A nanobody against an Adhaeribacter chemoreceptor zinc-binding domain

The surface this nanobody covered was mostly helical, with aromatic and aliphatic side chains set among charged ones. It belonged to a chemoreceptor zinc-binding domain-containing protein from Adhaeribacter. No affinity was measured here: every structure and outcome was a prediction.

Target sequence: MSDLKYVFESAKIKHFVFKSKVKSYLYGSNTPLEPILNYRQCSFGQWIYDVGLPRFDHLPEMHQLEKVHRDIHDHAIYLVNLKQADRTETALAGLPKLEQLADSIVELLKQIQDKAEID

Starting nanobody: QVQLQESGGGLVQAGGSLRLSCAASGNTDDIVPYGWYRQAPGKEREFVAGIFSSFTDYADSVKGRFTISRDNAKNTVYLQMNSLKPEDTAVYYCAAFLRSSVKLYWGQGTQVTVSS

Numbering runs sequentially along each chain, with no antibody scheme. At the start, the binder's CDR2 lay over the target's Tyr78 and reached Arg87, while CDR3 covered Asp74, Ile77 and a stretch around Tyr39. Each design was compared with the parent, the best one up to that point.

1. P33I left the nanobody a far weaker predicted binder. Pro33, in CDR1, had no steady target contact, yet with isoleucine the binder could not be placed reliably. Proline restricts the backbone, so it may have been shaping the loop.

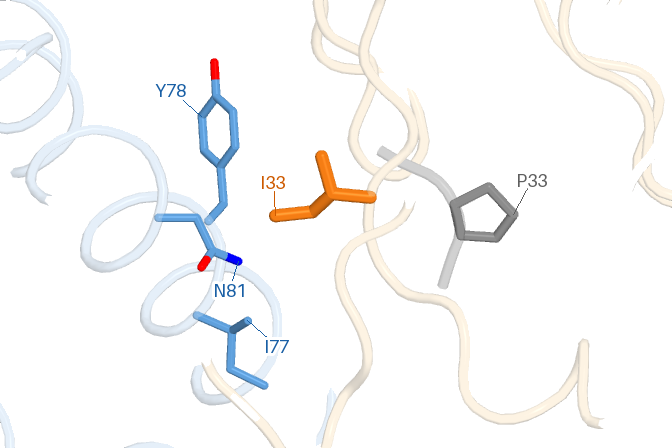
P33I near the target's Ile77, Tyr78 and Asn81, with the old side chain gray, the new one orange and target residues blue. In every panel, a dashed line is a polar contact in that particular model; the text counts only contacts that most of the models share.

2. The I51V variant was predicted to lose much of its affinity. In CDR2, Ile51 had hydrogen-bonded through its backbone to the target's Tyr78; with valine, the docking became uncertain. Valine has the same backbone, so that bond alone did not explain the loss.

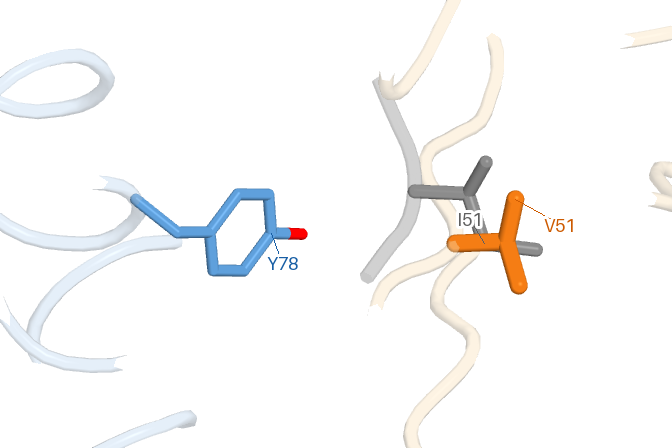
I51V beside the target's Tyr78.

3. The R99K variant engaged the target far less strongly than the parent in the prediction. Arg99, in CDR3, had lain against the target's Tyr39 and like-charged Arg70 and formed a salt bridge with Asp74. Lysine kept the charge but gave no dependable complex, suggesting that arginine's reach or flat guanidinium group mattered.

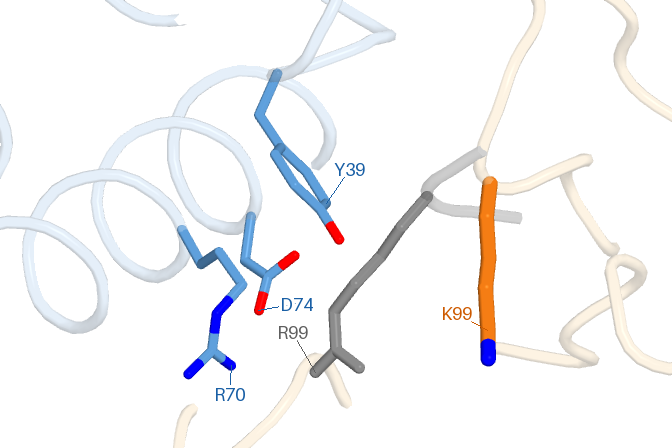
R99K with the target's Tyr39, Arg70 and Asp74.

4. With V32T swapped in, predicted binding ended up much weaker. Val32, in CDR1, had only grazed the target's Asp74, and threonine left the binding mode unresolved. The two are nearly the same shape, so the position may have needed a nonpolar group.

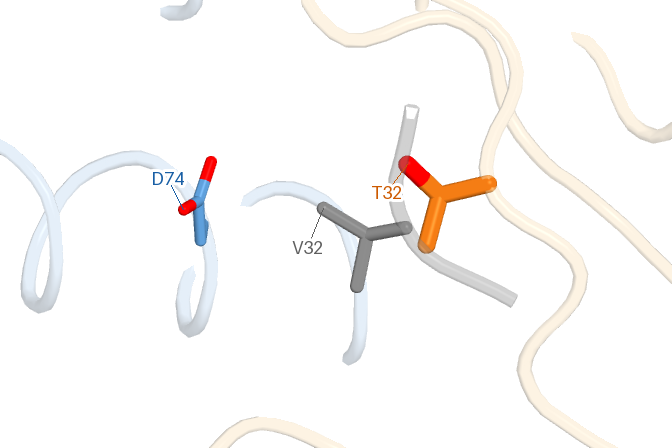
V32T near the target's Asp74.

5. The set V32L, F97W and R99K fell far below the parent in predicted binding. The binder's Phe97 had rested on the target's Asp74, Ile77 and Tyr78, and no clear arrangement emerged for the variant. R99K had been damaging alone, so the larger leucine and tryptophan could not be judged.

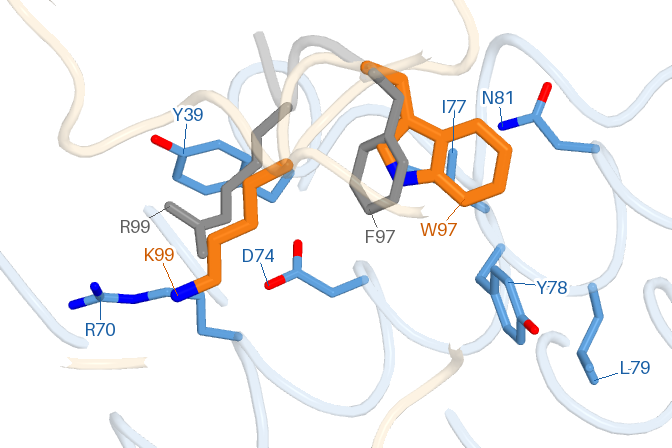
F97W and R99K laid onto the parent's pose, near the target's Tyr39, Asp74, Ile77 and Tyr78.

6. F52S, S53D and Y58R together were strongly unfavorable for predicted binding. In CDR2, Phe52 had covered the target's Asp74, His75 and Tyr78, Ser53 had brushed Lys97, and the Tyr58 backbone had bonded to Arg87. No trustworthy complex remained. Losing a ring or bringing positive charge near Arg87 could each have contributed.

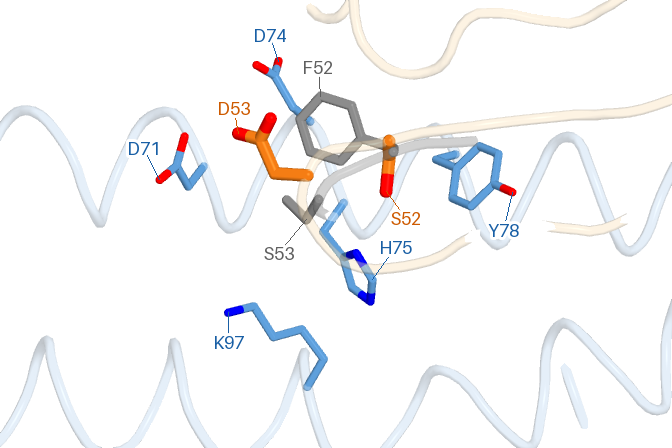
F52S and S53D laid onto the parent's pose, by the target's Asp74, His75, Tyr78 and Lys97.

7. V32K, F52Y and F97S left a much weaker predicted binder. The binder's Tyr52 kept the phenylalanine's contacts and added a hydrogen bond to the backbone of the target's Asp74, which Lys32 only grazed. Ser97, lacking a ring, merely brushed Ile77 and Asn81. The binder shifted, and its residues 50 and 51 lost their backbone bonds to Tyr78. Lost packing plausibly outweighed the new bond, though no substitution was isolated.

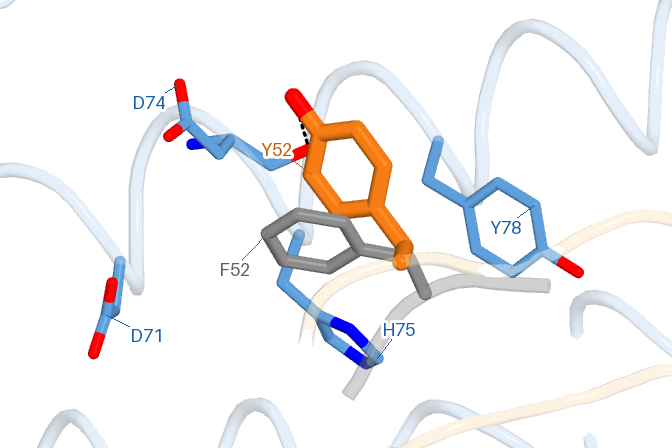
F52Y with the target's Asp74, His75 and Tyr78.

8. The F52H variant was predicted to gain affinity, and it became the parent. His52 still lay against the target's Asp74 and Tyr78 but no longer His75. The binder resettled: its Val32 now met Asp74 and Ile77, and Pro33 met Tyr78, while Tyr34 left Tyr78 and Asn81, and Phe47 left Leu82. A smaller, more polar ring may have suited the acidic Asp74 and let CDR1 seat differently.

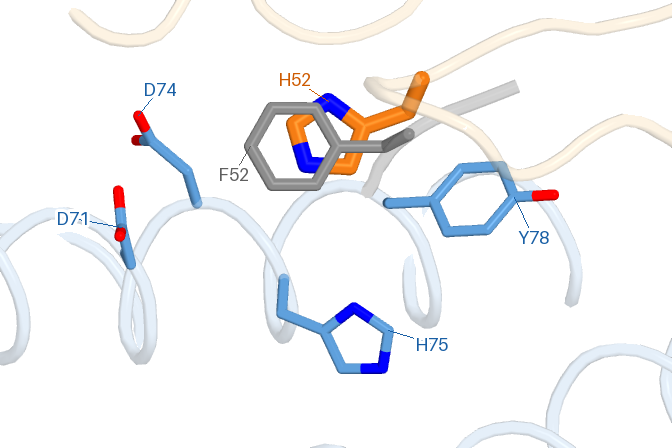
F52H with the target's Asp74, His75 and Tyr78.

9. The Y58W, F97L and R99S variant engaged the target far less strongly than the parent, as modelled, and had no well-defined position. The binder's Tyr58 had bonded to the target's Arg87, Phe97 had covered Ile77 and Asn81, and Arg99 had paired with Asp74. Serine cannot form that salt bridge, a likely cost, though the other substitutions may have shared the blame.

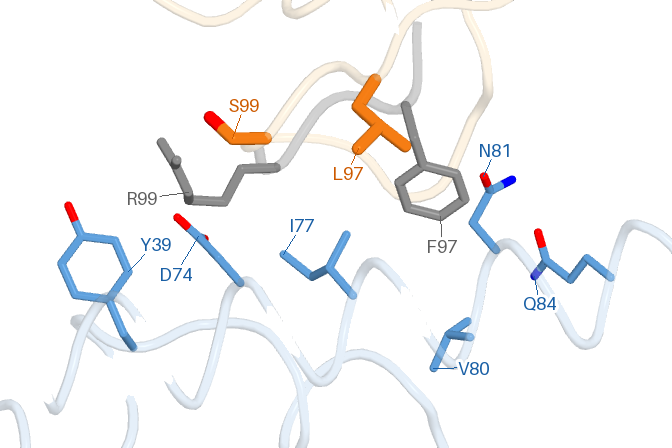
F97L and R99S laid onto the parent's pose, near the target's Tyr39, Asp74, Ile77 and Asn81.

10. Swapping in V32R, D57E and A59S made predicted binding much weaker, with no credible docking. The binder's Asp57 had formed a salt bridge with the target's Arg87 and a hydrogen bond with Thr90, while Ala59 had only skimmed Arg87. Glutamate may have been too long for that arrangement, or arginine too bulky for the place Val32 held against Asp74 and Ile77.

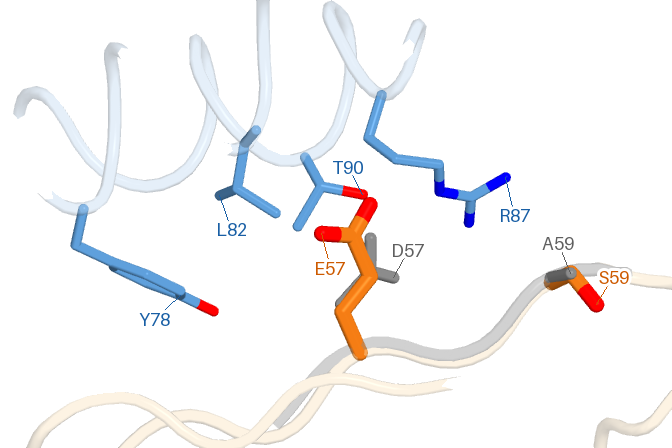
D57E and A59S laid onto the parent's pose, by the target's Leu82, Arg87 and Thr90.

11. The set V32P, F55G and D57P stood far below the parent in predicted affinity, and its placement was uncertain. Glycine removed the Phe55 ring that had met the target's His75, Tyr78 and Lys97, and one proline removed the charge facing Arg87. The other replaced Val32, and all three could have altered loop shape.

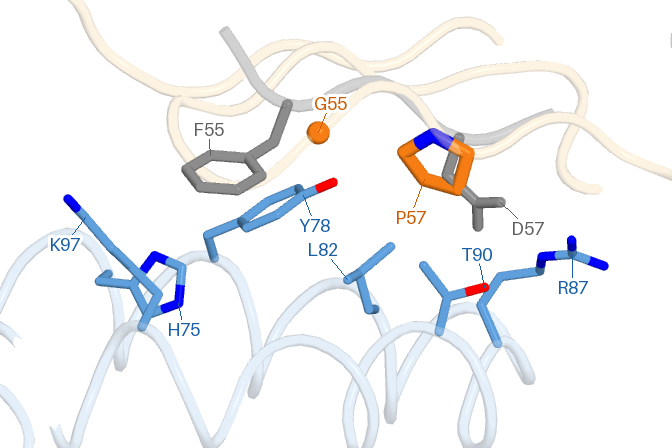
D57P and F55G laid onto the parent's pose, near the target's Tyr78, Arg87, Thr90 and Lys97.

12. P33I, now made alongside His52, was strongly unfavorable for predicted binding. In this parent, Pro33 rested on the target's Tyr78 and Asn81. With isoleucine no reliable complex appeared, perhaps because both loop shape and fit suffered.

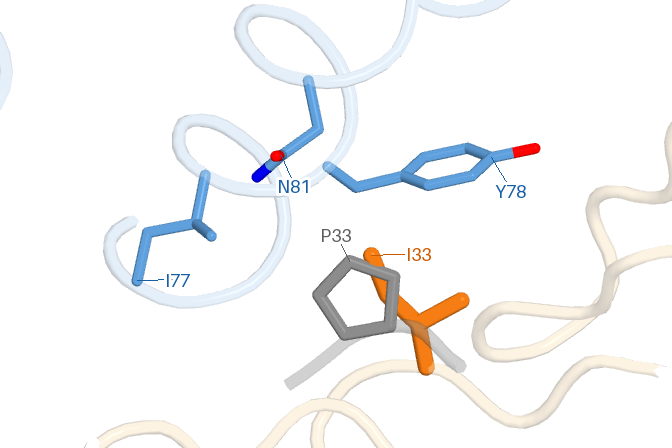
P33I with the target's Ile77, Tyr78 and Asn81.

13. V102W left the nanobody about as good a predicted binder as the parent, and was not kept. In CDR3, Val102 had touched the target's Leu37; tryptophan reached Glu34 and Ile77 as well. This edge apparently had room for bulk without rewarding it.

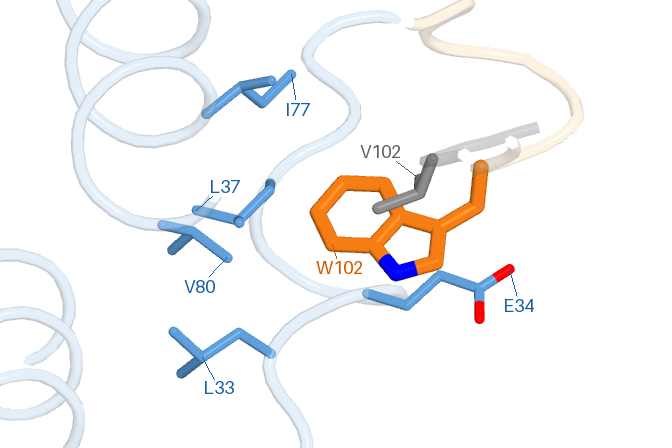
V102W near the target's Glu34, Leu37 and Ile77.

14. The S54D, F55L and K103R variant was predicted to gain affinity, and all three substitutions were carried forward. The binder's Ser54 had no steady contact, whereas Asp54 just reached the target's Lys97, possibly adding a weak attraction. Leu55 kept the packing on Tyr78 but gave up His75 and Lys97. Neither lysine nor arginine at 103 held a steady contact. No single substitution could be credited.

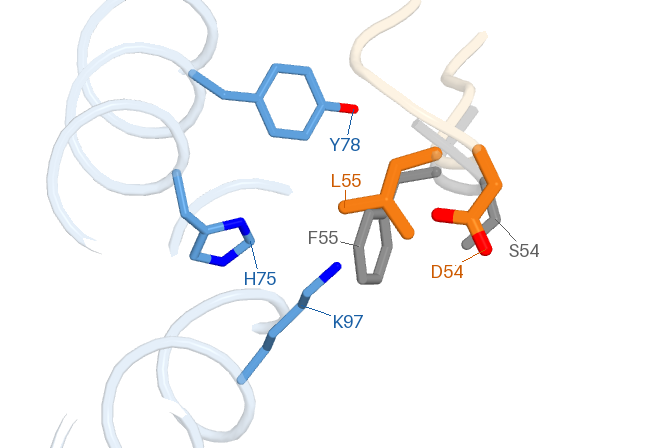
F55L and S54D with the target's His75, Tyr78 and Lys97.

15. The P33I, S100D and V102I variant engaged the target far less strongly than the parent in the prediction, with no settled binding mode. The binder's Pro33 had lain on the target's Tyr78 and Asn81, Ser100 had brushed Asn38, and Val102 had met Glu34. Given the earlier results, losing the proline may have been enough.

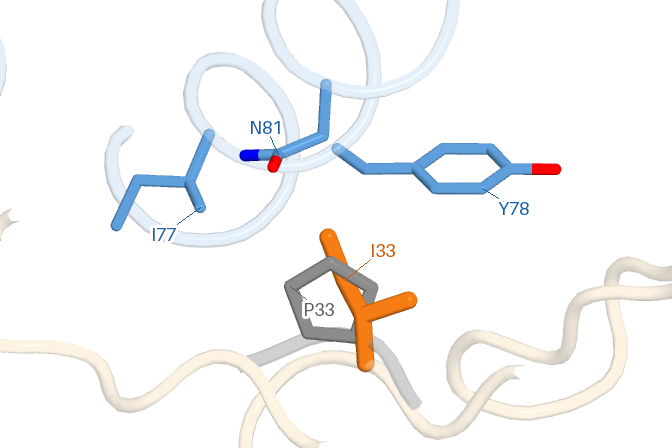
P33I beside the target's Ile77, Tyr78 and Asn81.

16. With P33I alone swapped into this parent, predicted binding ended up far weaker. Ile33 kept the proline's contacts with the target's Tyr78 and Asn81 and added Ile77. Elsewhere, the binder's Ser100 gained Arg40, but Tyr37 lost Ala85, and Arg99 lost Asn38 and Ile77. Extra local contact apparently could not replace what proline did for the overall fit.

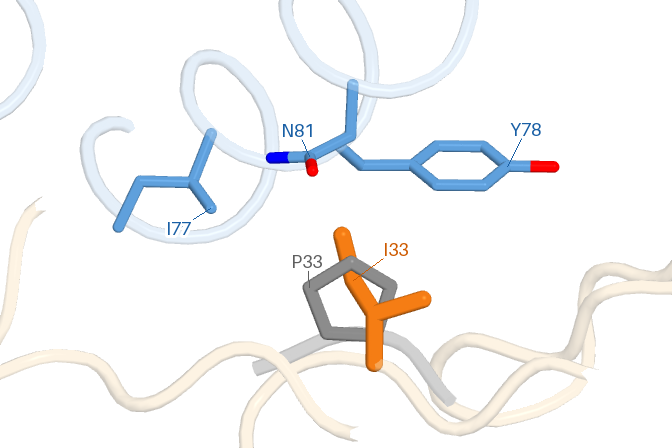
P33I against the target's Ile77, Tyr78 and Asn81.

The best overall was design 14, carrying F52H, S54D, F55L and K103R. Its interface was modelled with confidence, and its predicted binding was far better than at the start.

Final nanobody: QVQLQESGGGLVQAGGSLRLSCAASGNTDDIVPYGWYRQAPGKEREFVAGIHSDLTDYADSVKGRFTISRDNAKNTVYLQMNSLKPEDTAVYYCAAFLRSSVRLYWGQGTQVTVSS

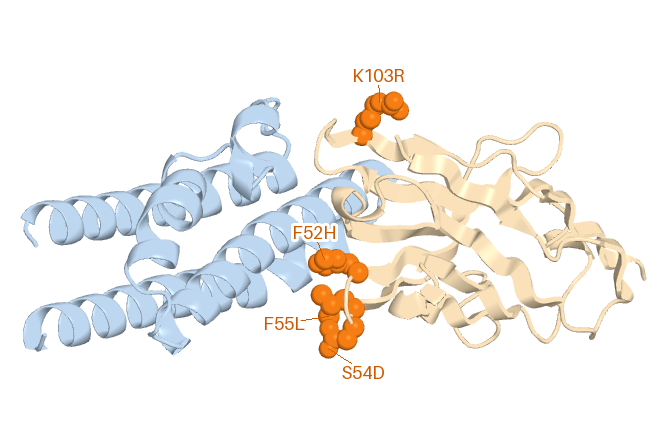
The final complex, with the target pale blue, the binder pale orange and the side chains that differ from the start as orange spheres.

What the predictions favored was compact packing around the target's Ile77, Tyr78 and Asn81, flanked by two salt bridges. The binder's Val32, Pro33, Phe97 and Leu55 supplied nonpolar surface there, and histidine was preferred to phenylalanine at 52, against Asp74 and Tyr78. Arg99 paired with the target's Asp74, and Asp57 with Arg87 and Thr90, while framework Tyr37 and Phe47 covered Ala85. The evidence was firmest for Val32, Pro33, Ile51, His52 and Arg99, since positions 55, 57 and 97 changed only in combinations. The predictions argued against replacing the proline, against even the conservative V32T, I51V and R99K, and against adding bulk merely to touch more of the target.